Our target is a STAS domain-containing protein from an unclassified Amycolatopsis, and the sequence here may be just one domain of it. The site spans helical surfaces and neighbouring loops, mixing exposed leucines with charged side chains.

The target sequence: MPSHENASAGSSADDSLVVARRHIDGVTVLTVTGEVDLLTVADFTAALGSVPPGPLALDLTGVTFLDSSGINAILRASGKVEAAGDRLLVIADIADETDTVGRPLRLSGADELLTFAPSVTAALARLR

The starting binder, an antibody Fv: VH: EVKLHQSGAELVNPGASVKISCKAPGYDFGDSFIEWVKQRPGHGLEWIGEIIPLLDKSNYNEKFKDKATFTADTSSNTAYMQLSSLTSDDSAVYYCAKEAFAYWGQGTTVTVSS VL: DIELTQSPSSMYASLGERVTITCKASQDISRFLNWFQQKPGKSPKTLIYHASKLLDGVPSRFSGSGSGQDYSLIISSLEFEDMGIYYCLQGFDTPFTFGGGTKLELK

The predicted pose of the binder on its target:
Amino acid sequence: MPSHENASAGSSADDSLVVARRHIDGVTVLTVTGEVDLLTVADFTAALGSVPPGPLALDLTGVTFLDSSGINAILRASGKVEAAGDRLLVIADIADETDTVGRPLRLSGADELLTFAPSVTAALARLR
Amino acid sequence: EVKLHQSGAELVNPGASVKISCKAPGYDFGDSFIEWVKQRPGHGLEWIGEIIPLLDKSNYNEKFKDKATFTADTSSNTAYMQLSSLTSDDSAVYYCAKEAFAYWGQGTTVTVSS
Amino acid sequence: DIELTQSPSSMYASLGERVTITCKASQDISRFLNWFQQKPGKSPKTLIYHASKLLDGVPSRFSGSGSGQDYSLIISSLEFEDMGIYYCLQGFDTPFTFGGGTKLELK
Repeated sequence: MPSHENASAGSSADDSLVVARRHIDGVTVLTVTGEVDLLTVADFTAALGSVPPGPLALDLTGVTFLDSSGINAILRASGKVEAAGDRLLVIADIADETDTVGRPLRLSGADELLTFAPSVTAALARLR
Repeated sequence: EVKLHQSGAELVNPGASVKISCKAPGYDFGDSFIEWVKQRPGHGLEWIGEIIPLLDKSNYNEKFKDKATFTADTSSNTAYMQLSSLTSDDSAVYYCAKEAFAYWGQGTTVTVSS
Repeated sequence: DIELTQSPSSMYASLGERVTITCKASQDISRFLNWFQQKPGKSPKTLIYHASKLLDGVPSRFSGSGSGQDYSLIISSLEFEDMGIYYCLQGFDTPFTFGGGTKLELK
């Protein structure tokens, strides 16, 4: 089957969120672009819920805003993947004090429950 | 539309404690950051802190860390704030809020008799 | 702590007038800014989320704009029901902080 591309006309009226899914070497890779917030989190959650069982790489490097609703969605997804005996790695620059994703994760304390990789390539090496 | 419902007004003596509840029927508080806010004339609005049930974690404004304690009961979908060692400075309206302050409760008035 | 400075602290405006209220942050808050309205004796009602996003059920005459340190709430055509106090709030860094409010009264 062709690679998953999330550009469907069924996206929310707020077009600030795009999620693309790929399957590489037994790992699902979700690449998220745009804003993950109260207004887009339903679409984000739906995309997370569509992931088949197995290891997940969640690429947030294209995210330009992340709020508490988005953080909760990530935590729920991580808990589900780990409960199934698989791993979730988040691609984000957690070390950058000003990073749009890393900062809200650290401020909330959510980073303590998540595992990070610097790139998709690094995540795939650790998940296969 | 989200409606947060808080417990009713409290009239209390100095030195006592009160516990304020906050519910969001139809929503799972396990999916929420729940924020607590104090409003008092002359002091504006002040963030007291938040509870994050998924992390089993509370983050407090340093000003309130010895005054307020947060709990949540996800089975009853209720968040709580306890205020201890009450003084007249604690007389205020207290709000809960969720979704990064997008939705607010109706407020709970606490009056500490002088 | 991040300070939010609202201007004006109070104002009078006529029905149908365009009203602009500003909020200036002491540092860049990356659009982590809400606007809410509070009427006397009532709980807050959030109007704008994430600087410019209108919550469901809020009239389209309300809008928000801004980035960095400078934010505005705009009422395109003032209605009688818009009287009250307007506050900004930043959710960028703890402790989260509020503006001092802008009281809006009909002339």

I write H: for the heavy chain and L: for the light, numbering each sequentially. Residues without a prefix belong to the target. Every structure and binding effect here is a computer prediction rather than a measurement.

At the outset, the heavy chain faces N72, L75, R76 and the stretch around S108. The light chain covers E35, D37, L38 and F65 on one side, and R103 and L107 on the other.

## Trial 1: L:94

We begin in CDR-L3, with T to Y at position L:94. Predicted affinity increases greatly. The threonine rests against L107, and so does the tyrosine, whose broad ring probably covers that leucine better. The binder also shifts on the target, so the gain may not be entirely local. This becomes the running best.

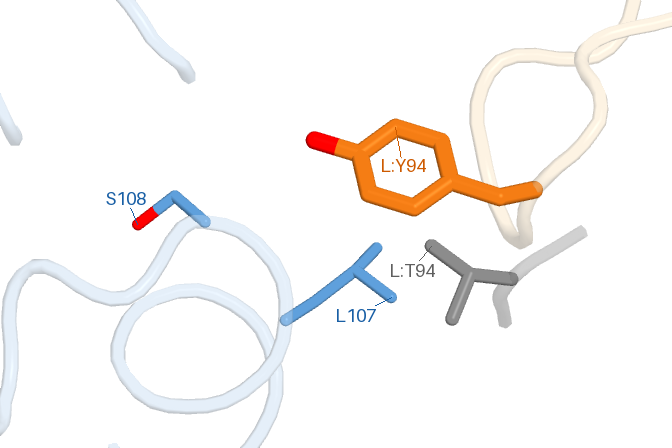
T to Y at position L:94 near L107 and S108, with the old side chain gray, the new one orange and target residues blue. Here and below, any dashes link polar atoms that lie close in one sampled model; the text counts only contacts that most of the models share.

## Trial 2: H:57

With K to L at position H:57, in CDR-H2, predicted affinity decreases. In the running best, the lysine hydrogen-bonds to the backbone of S108. Leucine cannot do that, and only grazes S108 and G109. L:H50 also loses contact with E35. This spot seems to suit a long side chain with a polar tip, and the lysine stays.

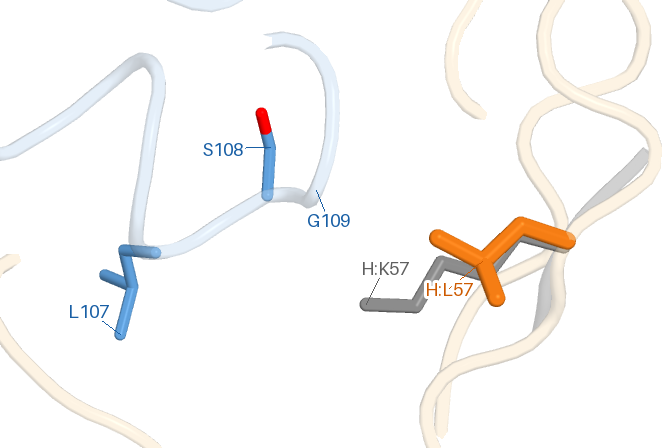
K to L at position H:57, beside L107, S108 and G109.

## Trial 3: H:52 and L:54

Here two mutations come together, I to T at position H:52 and L to T at position L:54. Predicted affinity decreases sharply. In CDR-H2, H:I52 lies against S108, whereas the smaller threonine finds no lasting partner, and nearby H:L54 loses N72. In CDR-L2, L:L54 merely brushes A9 and L39, and its replacement brushes only L39. I suspect the lost heavy-chain packing, but we cannot separate the two mutations. Neither is kept.

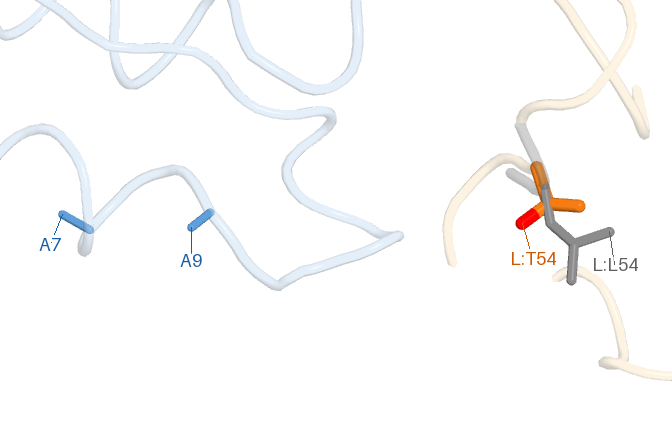
L to T at position L:54, with A7 and A9 of the target.

## Trial 4: H:100

In CDR-H3, A to T at position H:100 leaves predicted affinity about the same. The alanine hardly reaches S68, while threonine hydrogen-bonds to it. Elsewhere, L:Y49 gains a hydrogen bond to D37 and L:H50 loses E35. Polar groups give up bonds to water when they pair, which may explain why the new bonds buy so little. We keep the alanine.

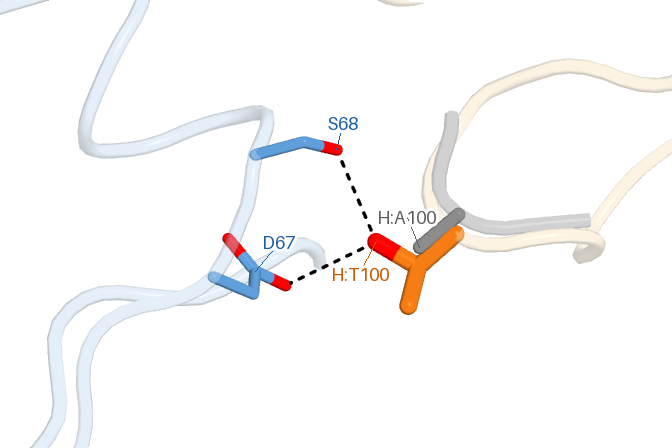
A to T at position H:100, next to D67 and S68.

## Trial 5: L:49

Next comes Y to W at position L:49, in the framework just before CDR-L2, and predicted affinity decreases. Tyrosine lies across both D37 and L38, but tryptophan holds only L38. The bulkier ring, with no hydroxyl, presumably fits this partly acidic loop less well. Tyrosine remains.

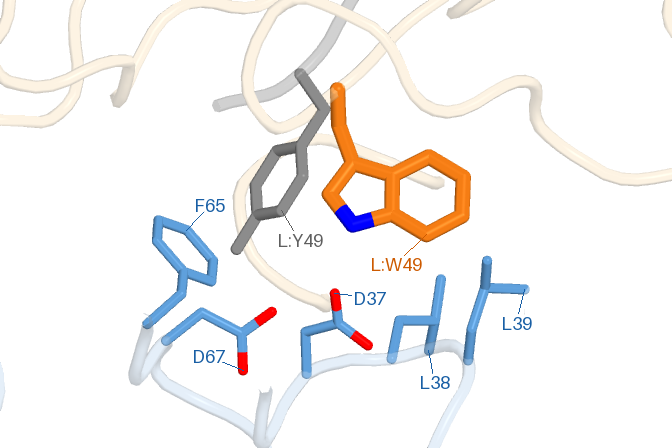
Y to W at position L:49, among D37, L38, L39, F65 and D67.

## Trial 6: L:93

We return to CDR-L3 for D to E at position L:93. Predicted affinity decreases. Both acids form a salt bridge with R103, so the contacts do not explain the loss. Perhaps the longer, more flexible glutamate costs more to hold in place. The running best keeps its aspartate.

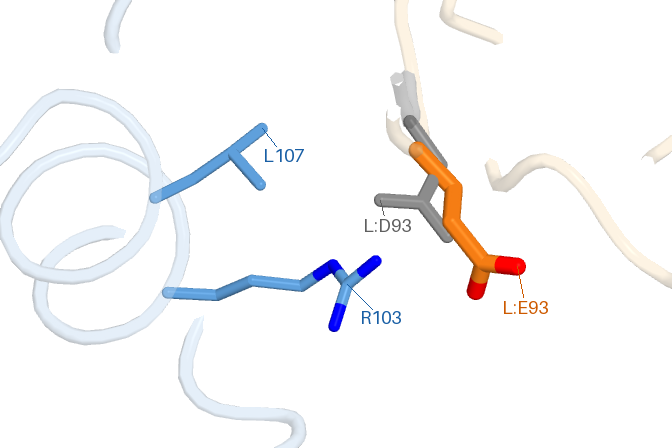
D to E at position L:93, shown with R103 and L107.

## Trial 7: H:102

For A to T at position H:102, in CDR-H3, the result is a decrease in predicted affinity. Alanine only skims L38, and threonine makes fuller contact with it. So more contact need not help: the branched, polar side chain may crowd the loop or bury its hydroxyl against the leucine. We set it aside.

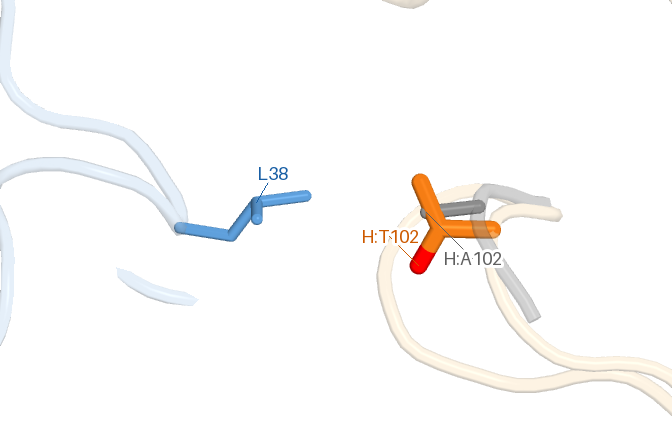
A to T at position H:102, alongside L38.

## Trial 8: H:99

Staying in CDR-H3, we try E to L at position H:99, and predicted affinity increases. Both side chains sit against L38. The partner is the same, but a charged group beside a hydrophobic one has become leucine against leucine, which probably avoids the cost of stripping water from a carboxylate. This mutation joins the running best.

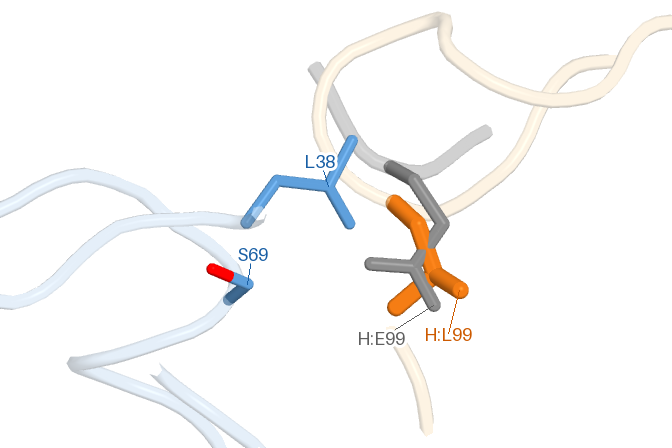
E to L at position H:99, near L38 and S69.

## Trial 9: H:57

On this updated background, we revisit K to L at position H:57. Predicted affinity decreases again. This time lysine and leucine each lie against G109, but with the mutation H:L55 loses G109 and H:L99 loses L38. The lysine's hydrogen bond is not evident here, so it cannot be the whole story. Lysine may also help seat the surrounding interface, and we retain it.

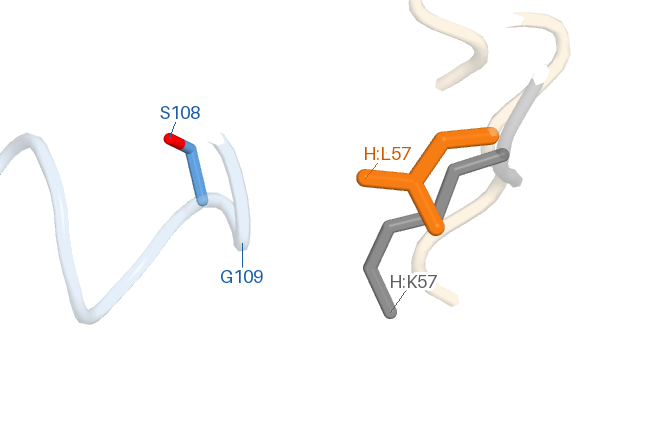
K to L at position H:57, with S108 and G109.

## Trial 10: L:93

Now take D to V at position L:93, which brings a large decrease in predicted affinity. The salt bridge with R103 disappears, and valine scarcely reaches the arginine. A short, branched hydrophobic group apparently offers nothing to replace the charge pairing. Aspartate stays.

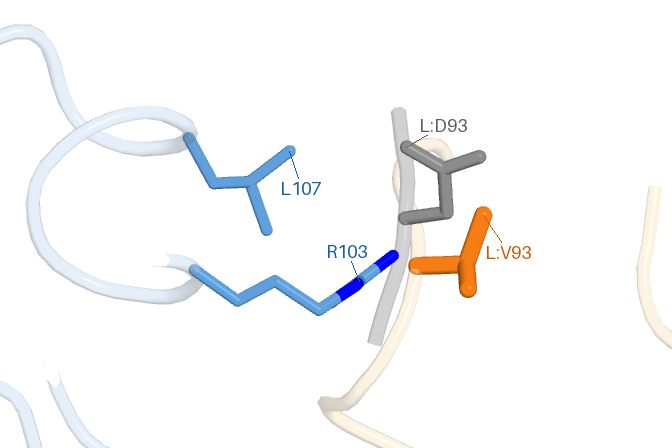
D to V at position L:93, facing R103 and L107.

## Trial 11: H:34

In CDR-H1, I to T at position H:34 increases predicted affinity. Neither residue makes lasting contact with the target. Its neighbours change, though: H:D28 gains a backbone hydrogen bond with R76, and H:D31 gains a hydrogen bond to N72. My inference is that the smaller side chain lets the loop settle differently against the helix. We carry the threonine forward.

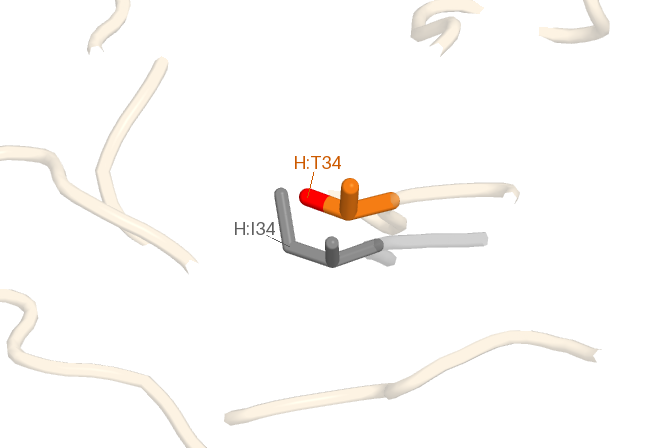
I to T at position H:34, with no target residue close enough to draw.

## Trial 12: H:28 and H:52

This trial pairs D to W at position H:28 with I to N at position H:52. Predicted affinity decreases. In CDR-H1, the backbone hydrogen bond between H:D28 and R76 gives way to a glancing tryptophan contact. Asparagine at H:52 trades the packing against S108 for a hydrogen bond to N72. Meanwhile H:D31 loses a hydrogen bond to N72, and H:F33 comes away from N72 and S108.

The new bond seems poor compensation. Both polar replacements of H:I52 accompany a loss, though neither is tested alone. We drop this pair.

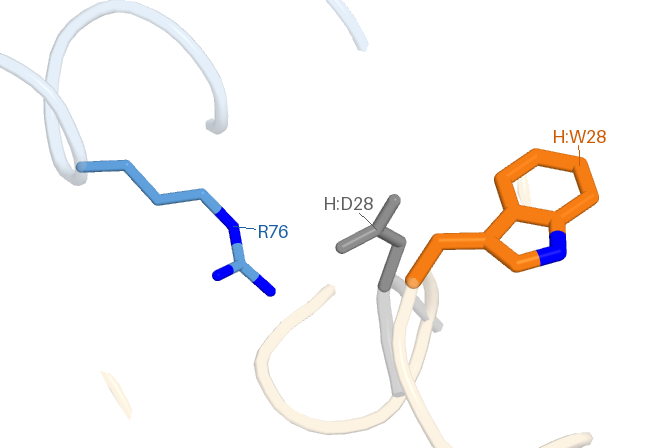
D to W at position H:28, beside R76.

## Trial 13: L:56

With D to Y at position L:56, in CDR-L2, predicted affinity is essentially unchanged. Neither side chain holds on to the target, so the aromatic ring presumably has nothing to work with. The running best stands.

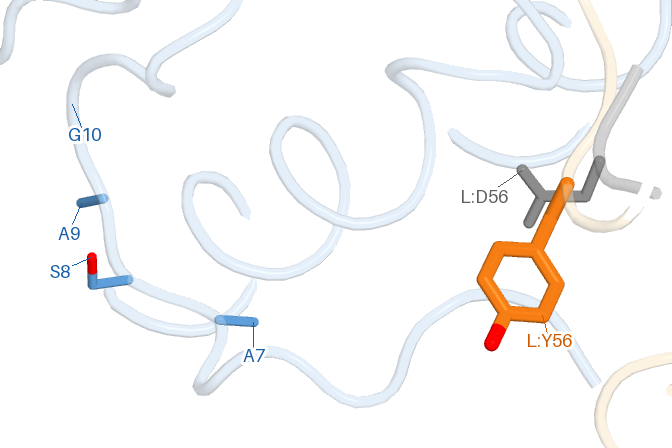
D to Y at position L:56, with A7, S8, A9 and G10 of the target.

## Trial 14: L:93

The mutation is D to M at position L:93, and predicted affinity decreases. Methionine gives up the salt bridge and only brushes R103 and L107. Taken with valine and glutamate, this suggests that both the charge and the short reach of aspartate matter. We leave it in place.

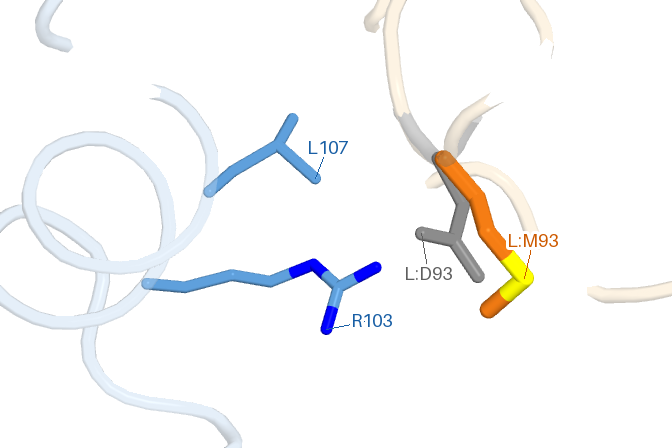
D to M at position L:93, near R103 and L107.

## Trial 15: H:55

In CDR-H2, L to I at position H:55 makes no appreciable difference to predicted affinity. Either side chain nestles among L75, G109, A110 and L113. This hydrophobic patch appears to accept both shapes, and we stay with leucine.

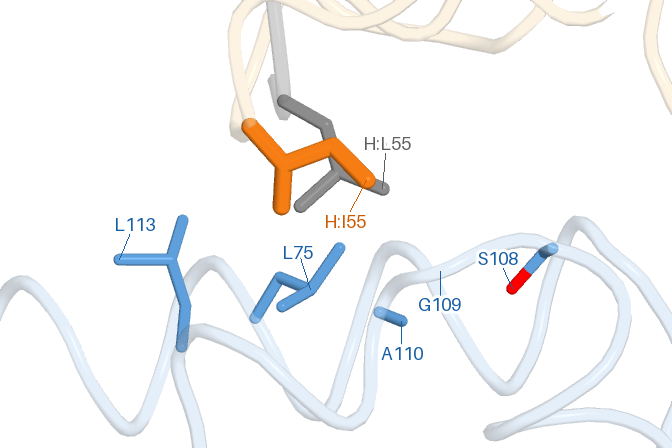
L to I at position H:55, among L75, S108, G109, A110 and L113.

## Trial 16: H:53 and L:91

We combine P to T at position H:53, in CDR-H2, with G to S at position L:91, in CDR-L3. Predicted affinity increases. Neither position holds the target, before or after, but CDR-H1 changes its grip. H:G30 gains a backbone hydrogen bond with N72, and H:S32 bonds to N72 through both backbone and side chain. In exchange, H:D28 loses its backbone bond with R76, while H:D31 loses its backbone bond with N72 and its salt bridge with R76.

Replacing proline or glycine alters the shapes a backbone can take, so the effect is plausibly indirect. We cannot credit either mutation alone, and both enter the running best.

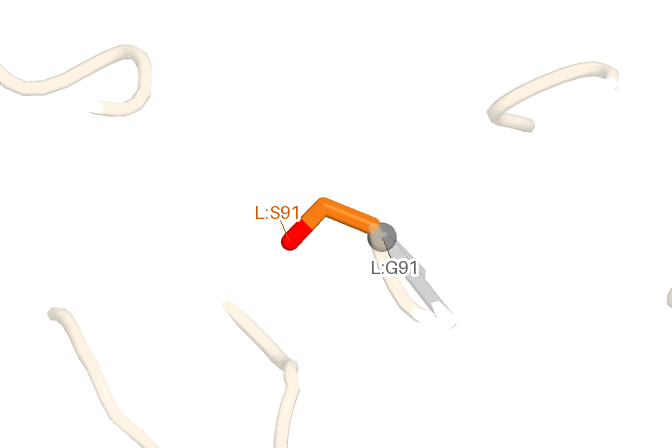
G to S at position L:91, where no target residue is near enough to be shown.

## Trial 17: L:92

In CDR-L3, we try F to L at position L:92. Predicted affinity decreases. Both residues lie against R103 and make a backbone hydrogen bond with it, and L:K53 even gains contact with L39, so the contacts give no clear reason. An aromatic face may suit arginine's flat, charged end better than leucine does. Phenylalanine stays.

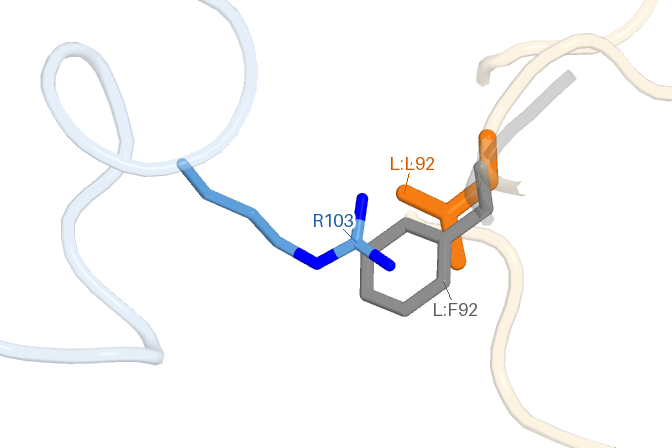
F to L at position L:92, next to R103.

## What this target wants

The best design overall comes from trial 16, with a predicted affinity far above the start and a confidently modelled interface. It carries H:T34, H:T53, H:L99, L:S91 and L:Y94.

Its sequence: VH: EVKLHQSGAELVNPGASVKISCKAPGYDFGDSFTEWVKQRPGHGLEWIGEIITLLDKSNYNEKFKDKATFTADTSSNTAYMQLSSLTSDDSAVYYCAKLAFAYWGQGTTVTVSS VL: DIELTQSPSSMYASLGERVTITCKASQDISRFLNWFQQKPGKSPKTLIYHASKLLDGVPSRFSGSGSGQDYSLIISSLEFEDMGIYYCLQSFDYPFTFGGGTKLELK

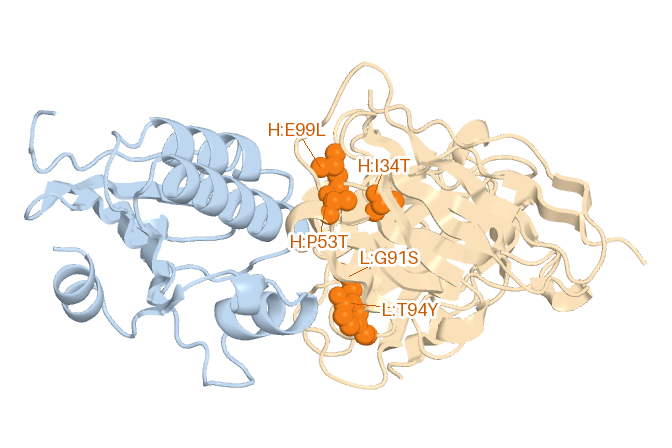
The whole final complex, with the target pale blue, the binder pale orange and side chains that differ from the start as orange spheres.

The predictions favor hydrophobic cover for the target's leucines: tyrosine at L:94 over L107, leucine rather than glutamate at H:99 against L38, and leucine or isoleucine at H:55 beside L75 and L113. H:F33 and, less certainly, H:I52 appear to support the interface around S108.

At the charged patches, they favor tyrosine at L:49 by D37, and phenylalanine at L:92 and aspartate at L:93 by R103, although that aspartate's salt bridge is not evident in the final model. L:H50 and L:K53 engage E35 and D37, and L:F32 covers F65, but those positions go untested. Lysine is preferred at H:57. Positions out of contact matter too, apparently by helping CDR-H1 hydrogen-bond to N72.

They argue against hydrophobic replacements at H:57 and L:93, a longer acid at L:93, extra bulk at L:49 or H:102, and giving up the ring at L:92. Throughout, matching a side chain's chemistry and size to its partner does more for predicted affinity than simply adding a contact.